Mutating a nanobody against an ArsR family regulator

The target, an ArsR family transcriptional regulator from Mesobacillus foraminis: MKHTIETITAFQLLKFLSSVNRLNMLRLLLDDERTVNEMMVFLNLGKKSVNLDINRLKRARMVNVKRRGQVNFYSLNPDFKYIEFIKCLIDYLPCKEIKLKI

The starting nanobody: QVQLQESGGGLVQAGGSLRLSCAAAGRADSIMNVGWFRQAPGKEREFVGTMNLDGGETYYADSVKGRFIISRDNAKNTVYLQMNSLKPEDTAVYYCAATSLSRYTSRNPLYWGQGTQVTVSS

Predicted structure:
Amino acid sequence: MKHTIETITAFQLLKFLSSVNRLNMLRLLLDDERTVNEMMVFLNLGKKSVNLDINRLKRARMVNVKRRGQVNFYSLNPDFKYIEFIKCLIDYLPCKEIKLKI
Amino acid sequence: QVQLQESGGGLVQAGGSLRLSCAAAGRADSIMNVGWFRQAPGKEREFVGTMNLDGGETYYADSVKGRFIISRDNAKNTVYLQMNSLKPEDTAVYYCAATSLSRYTSRNPLYWGQGTQVTVSS
């Protein structure tokens, strides 16, 4: 497939962003690089759901992956065409407040 | 800072049960989600299950679904992993992990315990 040539349209981006889980994933990746295991705990989601969404971000070139040993680390792609829109959008949306009682 | 300590590991025969504990200390009131992971020798760390402490919603890996149950005791800042119908394939070091997210902070660490060994003999 022409992964390096294909770009996401603004409409496709907006459709992707219409999910609380995917928005929260982007917030986590803005903060730092993350593994799938970390995102599963942060989001309280199963591996299949996290992998589905992270692979969509990867195909859209919204994230980079770096392999360290046997583990993949994901981060936002600073060269993504709409990266400044993503940062602005995240800043305007209320962050999911996480209150911990264990 | 949050400190996590697993306990309850040990040796058990196949078909048996074991209950692991994950005790939190320090700023434990800031923990929102707790996860369990395991790592067998020579293998990658594997997701076991996760629980949201606010609503109690859980997710489990397919390999343990129906056999393992995550629960909590709010009064003792402790999350449990009840492991039933244990198999030799469940032999691993088990780790708990917790999120400590504050409102709108840019730094959201994931805290890990030191691990507890579970060995299931055939």

The binder sits over a target helix carrying Asn37, Glu38, Met40, Val41 and Phe42, and the loop that follows, Asn44 to Gly46. CDR1, CDR3 and two framework phenylalanines cover the helix, while CDR2 meets the loop. Numbering is sequential along each chain, without an antibody scheme. All structures and binding effects here are computed, not measured.

1. P109R replaces a CDR3 proline that only grazes target Phe42. The mutant ranks better and becomes the current lead. Arginine hardly touches Phe42 either, but the binder shifts, bringing its Leu101 against target Asn24, Arg27 and Leu28. Removing the proline may let the loop settle differently.

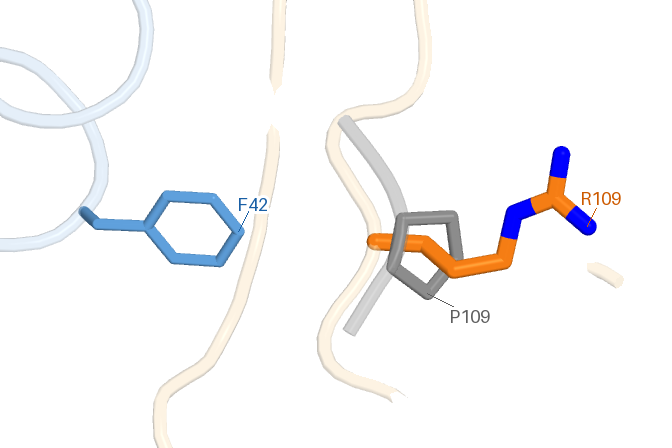
P109R beside target Phe42, with the old side chain gray, the new one orange and target residues blue. These views use one predicted model apiece and draw its polar contacts as dashes; a bond that most other predictions lack is treated as absent in the text.

2. N33Y and N108S come together. In CDR1, Asn33 packs against target Val41 and hydrogen-bonds to the backbone of Val41 and Phe42; in CDR3, Asn108 bonds to target Asp31 and Arg34 and touches Phe42. The modelled interface deteriorates sharply, leaving no reliable pose. Both mutations remove a hydrogen-bonding amide, and either could be responsible.

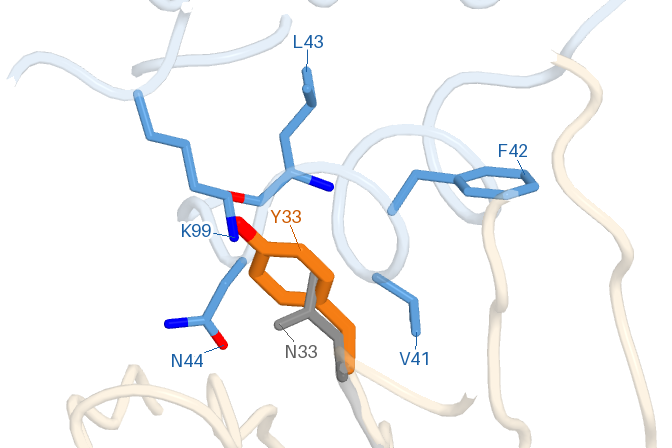
N33Y laid onto the earlier pose, with target Val41 to Asn44 and Lys99.

3. R109W exchanges the arginine, still at the edge of target Phe42, for tryptophan. Computed binding goes down steeply, and the binder cannot be placed with confidence. So slight a contact does not explain this, though a rigid indole may disturb the loop.

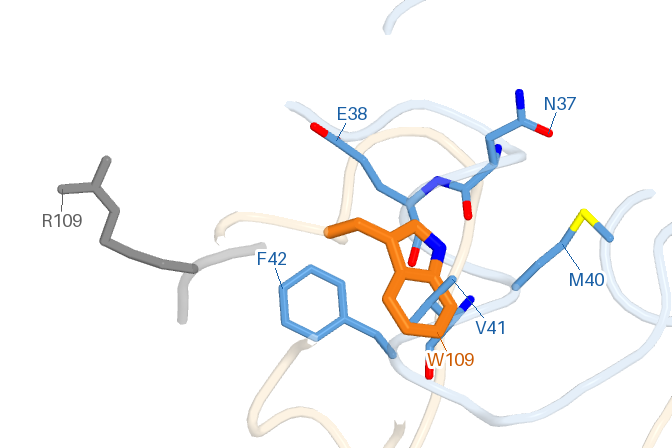
R109W laid onto the earlier pose, with target Asn37, Glu38 and Met40 to Phe42.

4. Y59K alters a CDR2 tyrosine lying across target Asn44, Leu45 and Gly46. The ranking is essentially unchanged, and the current lead stays. Lysine keeps only the Leu45 contact, and binder Met32 and Leu101 lose some packing. The aromatic ring appears dispensable.

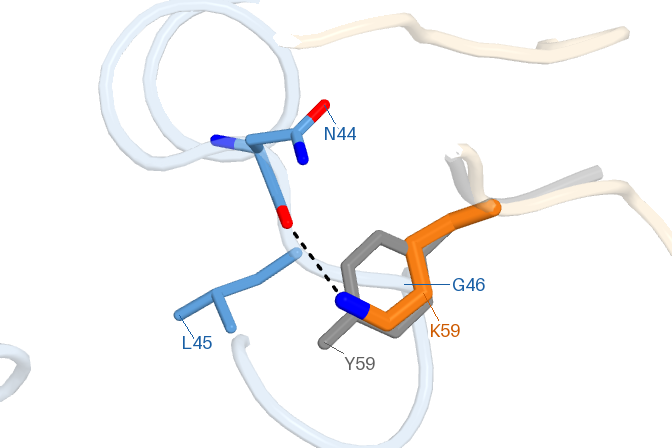
Y59K beside target Asn44, Leu45 and Gly46.

5. T99A trims a CDR3 threonine resting on target Val41 and Phe42. The modelled interface improves, and the mutation is carried forward. Alanine keeps both contacts; binder Asn33 gains packing on target Asn44, while binder Leu101 leaves target Arg27. A methyl group probably fits this hydrophobic spot more easily than a branched, polar side chain.

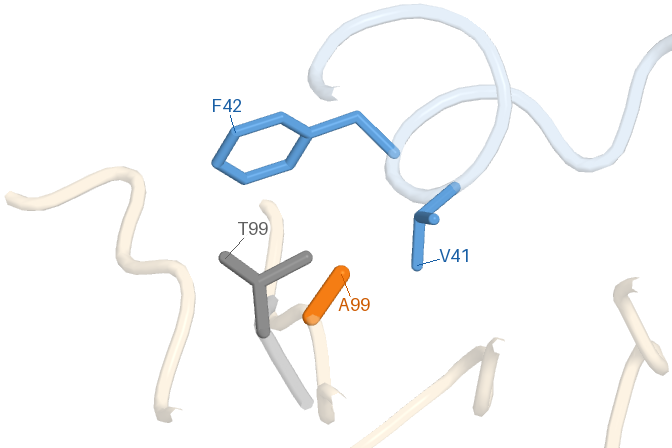
T99A against target Val41 and Phe42.

6. N33W is paired with M51H. Asn33 holds the target backbone at Val41 and Phe42, and Met51, in CDR2, bonds through its own backbone to target Asn44. The mutant underperforms badly in silico, with no dependable pose. Tryptophan is unlikely to reproduce the amide's bonds, but the histidine may also contribute.

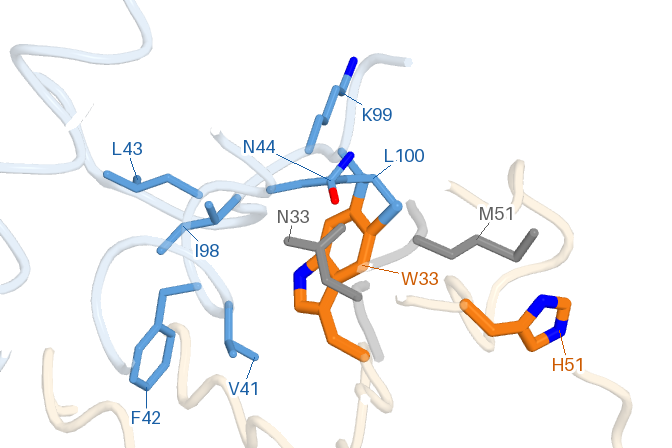
N33W and M51H near target Val41 to Asn44 and Ile98 to Leu100.

7. S30T and L110P change a CDR1 serine with no steady target contact and a CDR3 leucine covering target Glu38, Val41 and Phe42. This pair ranks worse. Thr30 stays uninvolved, Pro110 misses Val41, and the binder shifts, losing packing between its Asn33 and Val41 and at target Leu28 and Gln70. Proline's shorter reach is the likelier cause, though it is not tested alone.

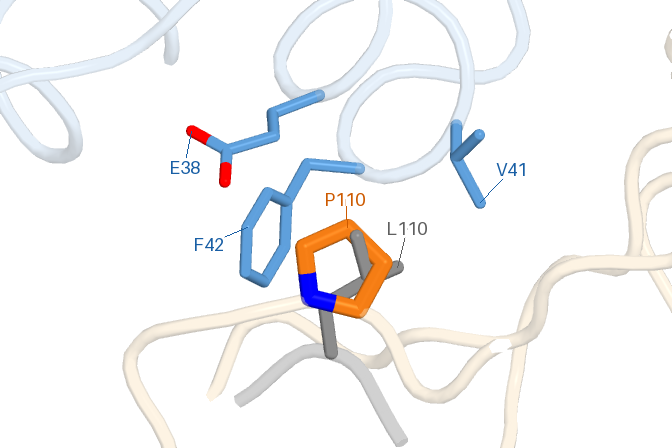
L110P beside target Glu38, Val41 and Phe42.

8. T50L comes with R103T. Thr50, in CDR2, packs on and hydrogen-bonds to target Asn44, while Arg103, in CDR3, rests on target Cys95. The modelled interaction gets much weaker. Leu50 touches target Met40, Val41 and Asn44 but offers no side-chain hydrogen bond, and binder Met51, Asn52 and Glu57 lose their backbone bonds to Asn44. Thr103 merely brushes target Lys96. The lost polar network is a plausible cause.

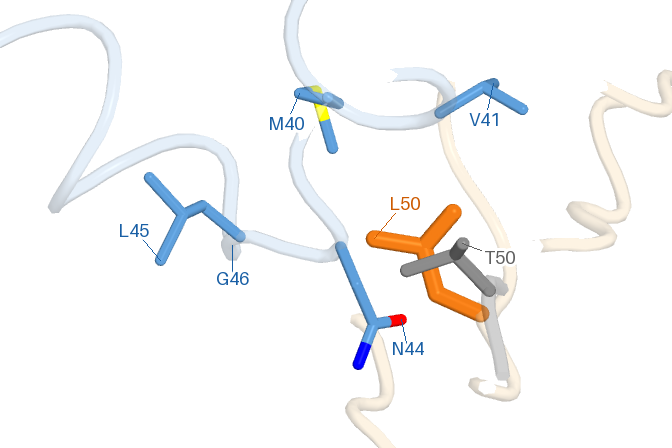
T50L among target Met40, Val41 and Asn44 to Gly46.

9. A99I enlarges the alanine sitting on target Val41 and Phe42. Computed binding goes down a long way, and no convincing pose emerges. With alanine ahead of threonine and isoleucine far behind, space seems to matter more here than hydrophobicity.

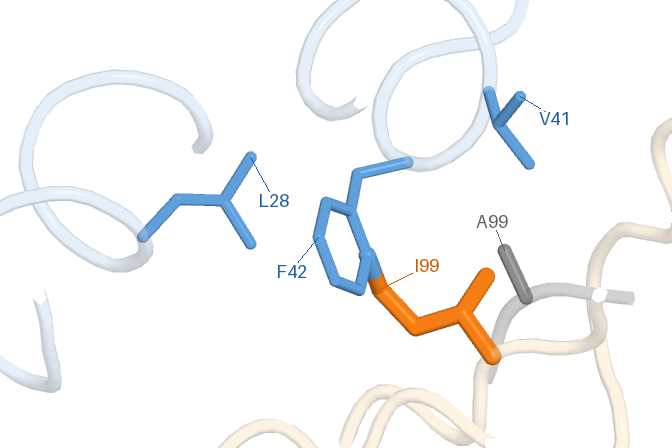
A99I laid beside target Leu28, Val41 and Phe42.

10. V34Y and Y59H replace a CDR1 valine that skims target Val41 and the tyrosine over target Asn44 to Gly46. The mutant underperforms in silico. Tyr34 adds no real contact. His59 bonds to the Asn44 backbone but leaves Gly46, and binder Asn33 no longer packs on Asn44. Since position 59 tolerates lysine, the bulk of Tyr34 is suspect, but the effects cannot be separated.

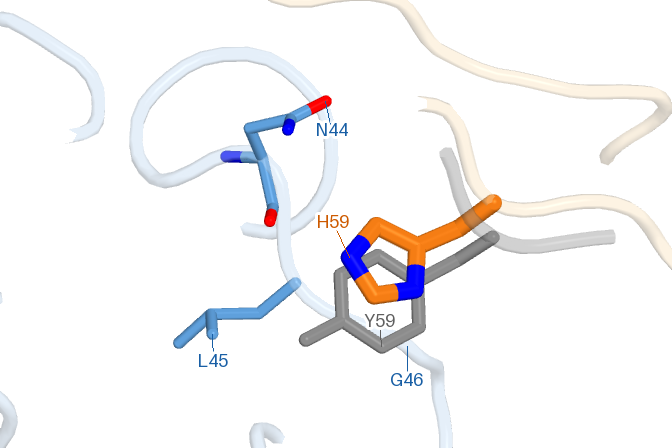
Y59H beside target Asn44, Leu45 and Gly46.

11. T50L, now alone, removes the hydroxyl that bonds to target Asn44. The modelled interface deteriorates severely. Leucine again reaches target Met40 and Val41, while binder Met51 and Glu57 lose their backbone bonds to Asn44. This mutation is therefore sufficient for a large loss without R103T, and its extra packing does not compensate.

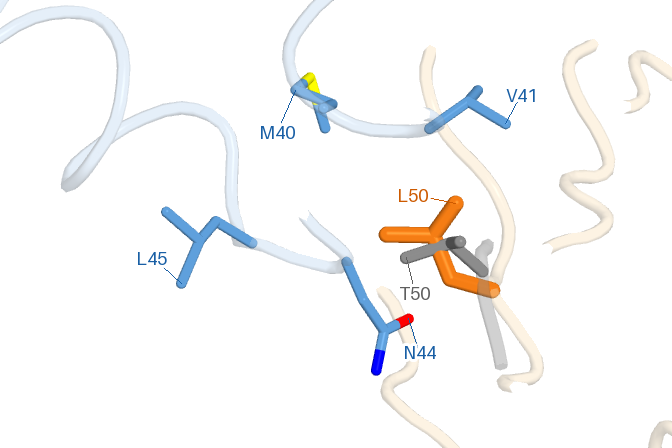
T50L with target Met40, Val41, Asn44 and Leu45.

12. T50I puts another β-branched residue in place of the threonine bonded to target Asn44. It ranks far worse. Isoleucine touches target Val41 and Asn44, but the side-chain bond disappears, as do binder Met51's bond to Asn44 and packing by binder Asn33 and Glu44. Branching is apparently not enough: the position seems to need threonine's hydroxyl, its small size, or both.

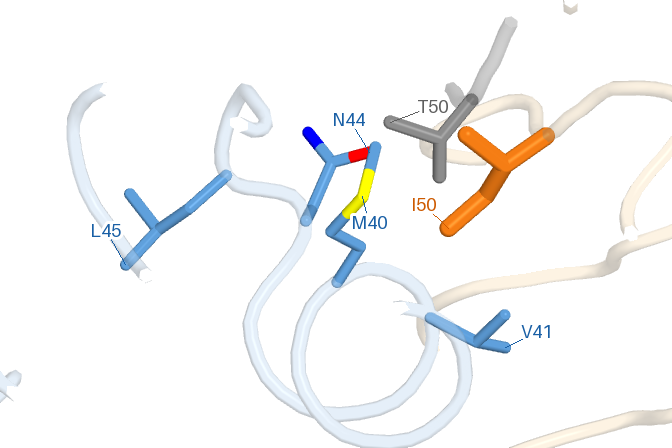
T50I with target Met40, Val41, Asn44 and Leu45.

13. N33D and D54E alter the asparagine bonded to the target backbone at Val41 and Phe42, and a CDR2 aspartate with no steady target contact. The modelled interaction gets far weaker, with no trustworthy pose. Aspartate keeps the shape but cannot donate hydrogen bonds to backbone carbonyls. That would also fit the tyrosine and tryptophan results, although each came with a second mutation.

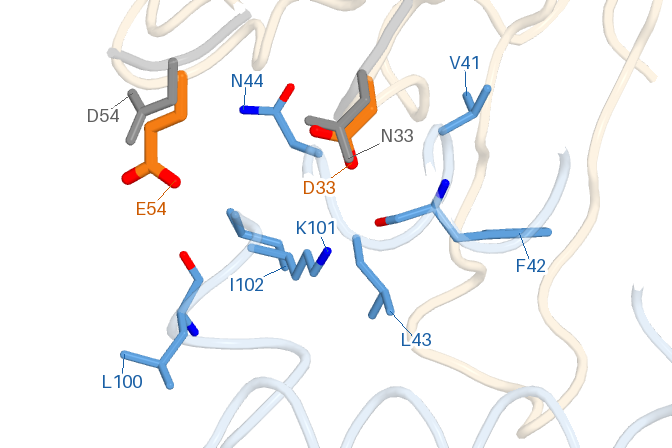
N33D and D54E near target Val41 to Asn44 and Leu100 to Ile102.

14. G35R adds a long, charged side chain at a CDR1 glycine that just grazes target Val41. Computed binding goes down drastically, and the pose becomes uncertain. There is probably no room for arginine against the helix.

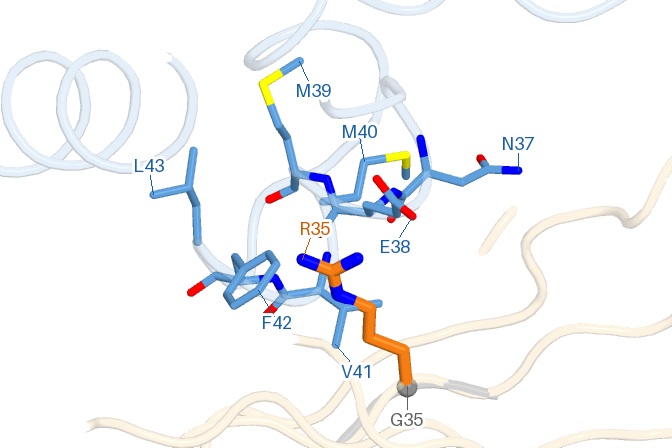
G35R laid onto the earlier pose, with target Asn37 to Leu43.

15. G35S makes a much smaller addition at the same glycine beside target Val41. The mutant ranks much worse. Ser35 and binder Ala97 now pack on Val41, while binder Asn33 loses its packing there. Even a small side chain may unseat Val41, which suggests that the gap left by glycine is part of the fit.

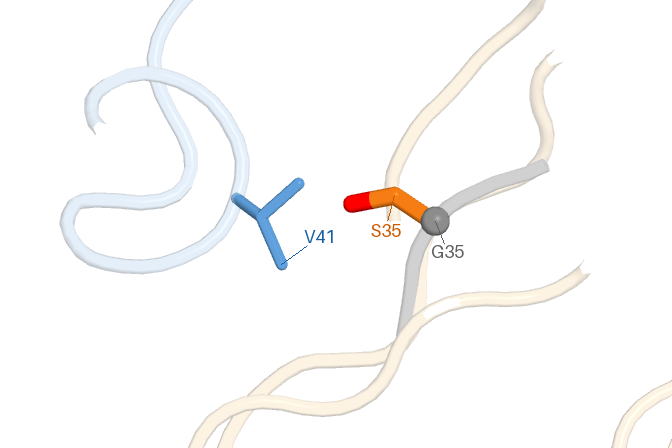
G35S beside target Val41.

16. N108T and L110F both lie in CDR3. Asn108 touches target Leu28, Asp31 and Phe42 and bonds through its backbone to Arg34; Leu110 covers target Glu38, Val41 and Phe42. The mutant outperforms the current lead in silico and replaces it. Thr108 bonds to target Asp31 and Arg34 through both side chain and backbone, and packs on Leu28, Phe42 and Lys99. Phe110 keeps leucine's partners. The pose shifts, so that binder Ser106 bonds through its backbone to target Arg27 and binder Arg107 meets target Asp31. These gains seem to outweigh the loss of backbone bonds from binder Met51 and Asn52 to target Asn44, but neither mutation can be credited alone.

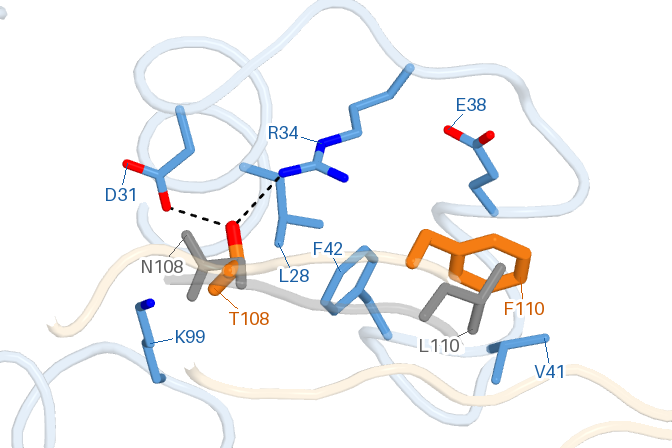
N108T and L110F among target Leu28, Asp31, Arg34, Glu38, Val41, Phe42 and Lys99.

The best design carries T99A, N108T, P109R and L110F, all in CDR3. It ranks far better than the start, with a confidently predicted interface.

Its sequence: QVQLQESGGGLVQAGGSLRLSCAAAGRADSIMNVGWFRQAPGKEREFVGTMNLDGGETYYADSVKGRFIISRDNAKNTVYLQMNSLKPEDTAVYYCAAASLSRYTSRTRFYWGQGTQVTVSS

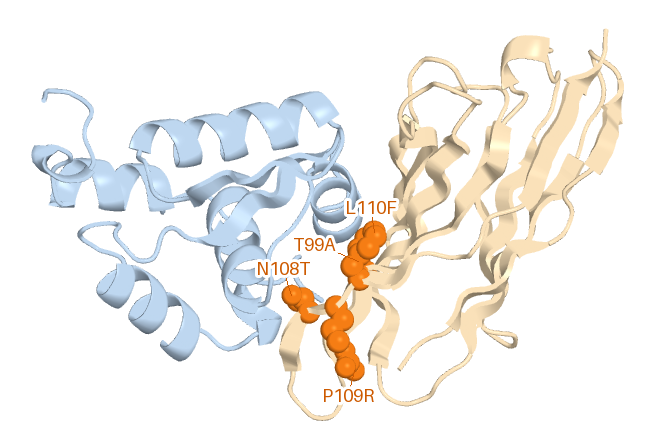
The final complex, with the target pale blue, the binder pale orange and the mutated side chains as orange spheres.

The predictions favor a binder that fits closely around target Val41 and Phe42, with glycine at 35, alanine at 99 and a large hydrophobic residue at 110. Framework Phe37 and Phe47 add packing on the same helix. They also favor compact polar anchors: Asn33 on the backbone of target Val41 and Phe42, Thr50 on target Asn44, and Thr108 on target Asp31 and Arg34. The evidence for 33, 108 and 110 comes only from paired mutations. Arginine is preferred at 109, perhaps indirectly, while 59 accepts lysine as well as tyrosine.

The models argue against adding bulk at 35 or 99, tryptophan at 109, leucine or isoleucine at 50 and, less certainly, proline at 110 or replacing Asn33. On this target, extra packing is not predicted to pay when it crowds Val41 or costs the hydrogen bond from binder Thr50 to target Asn44.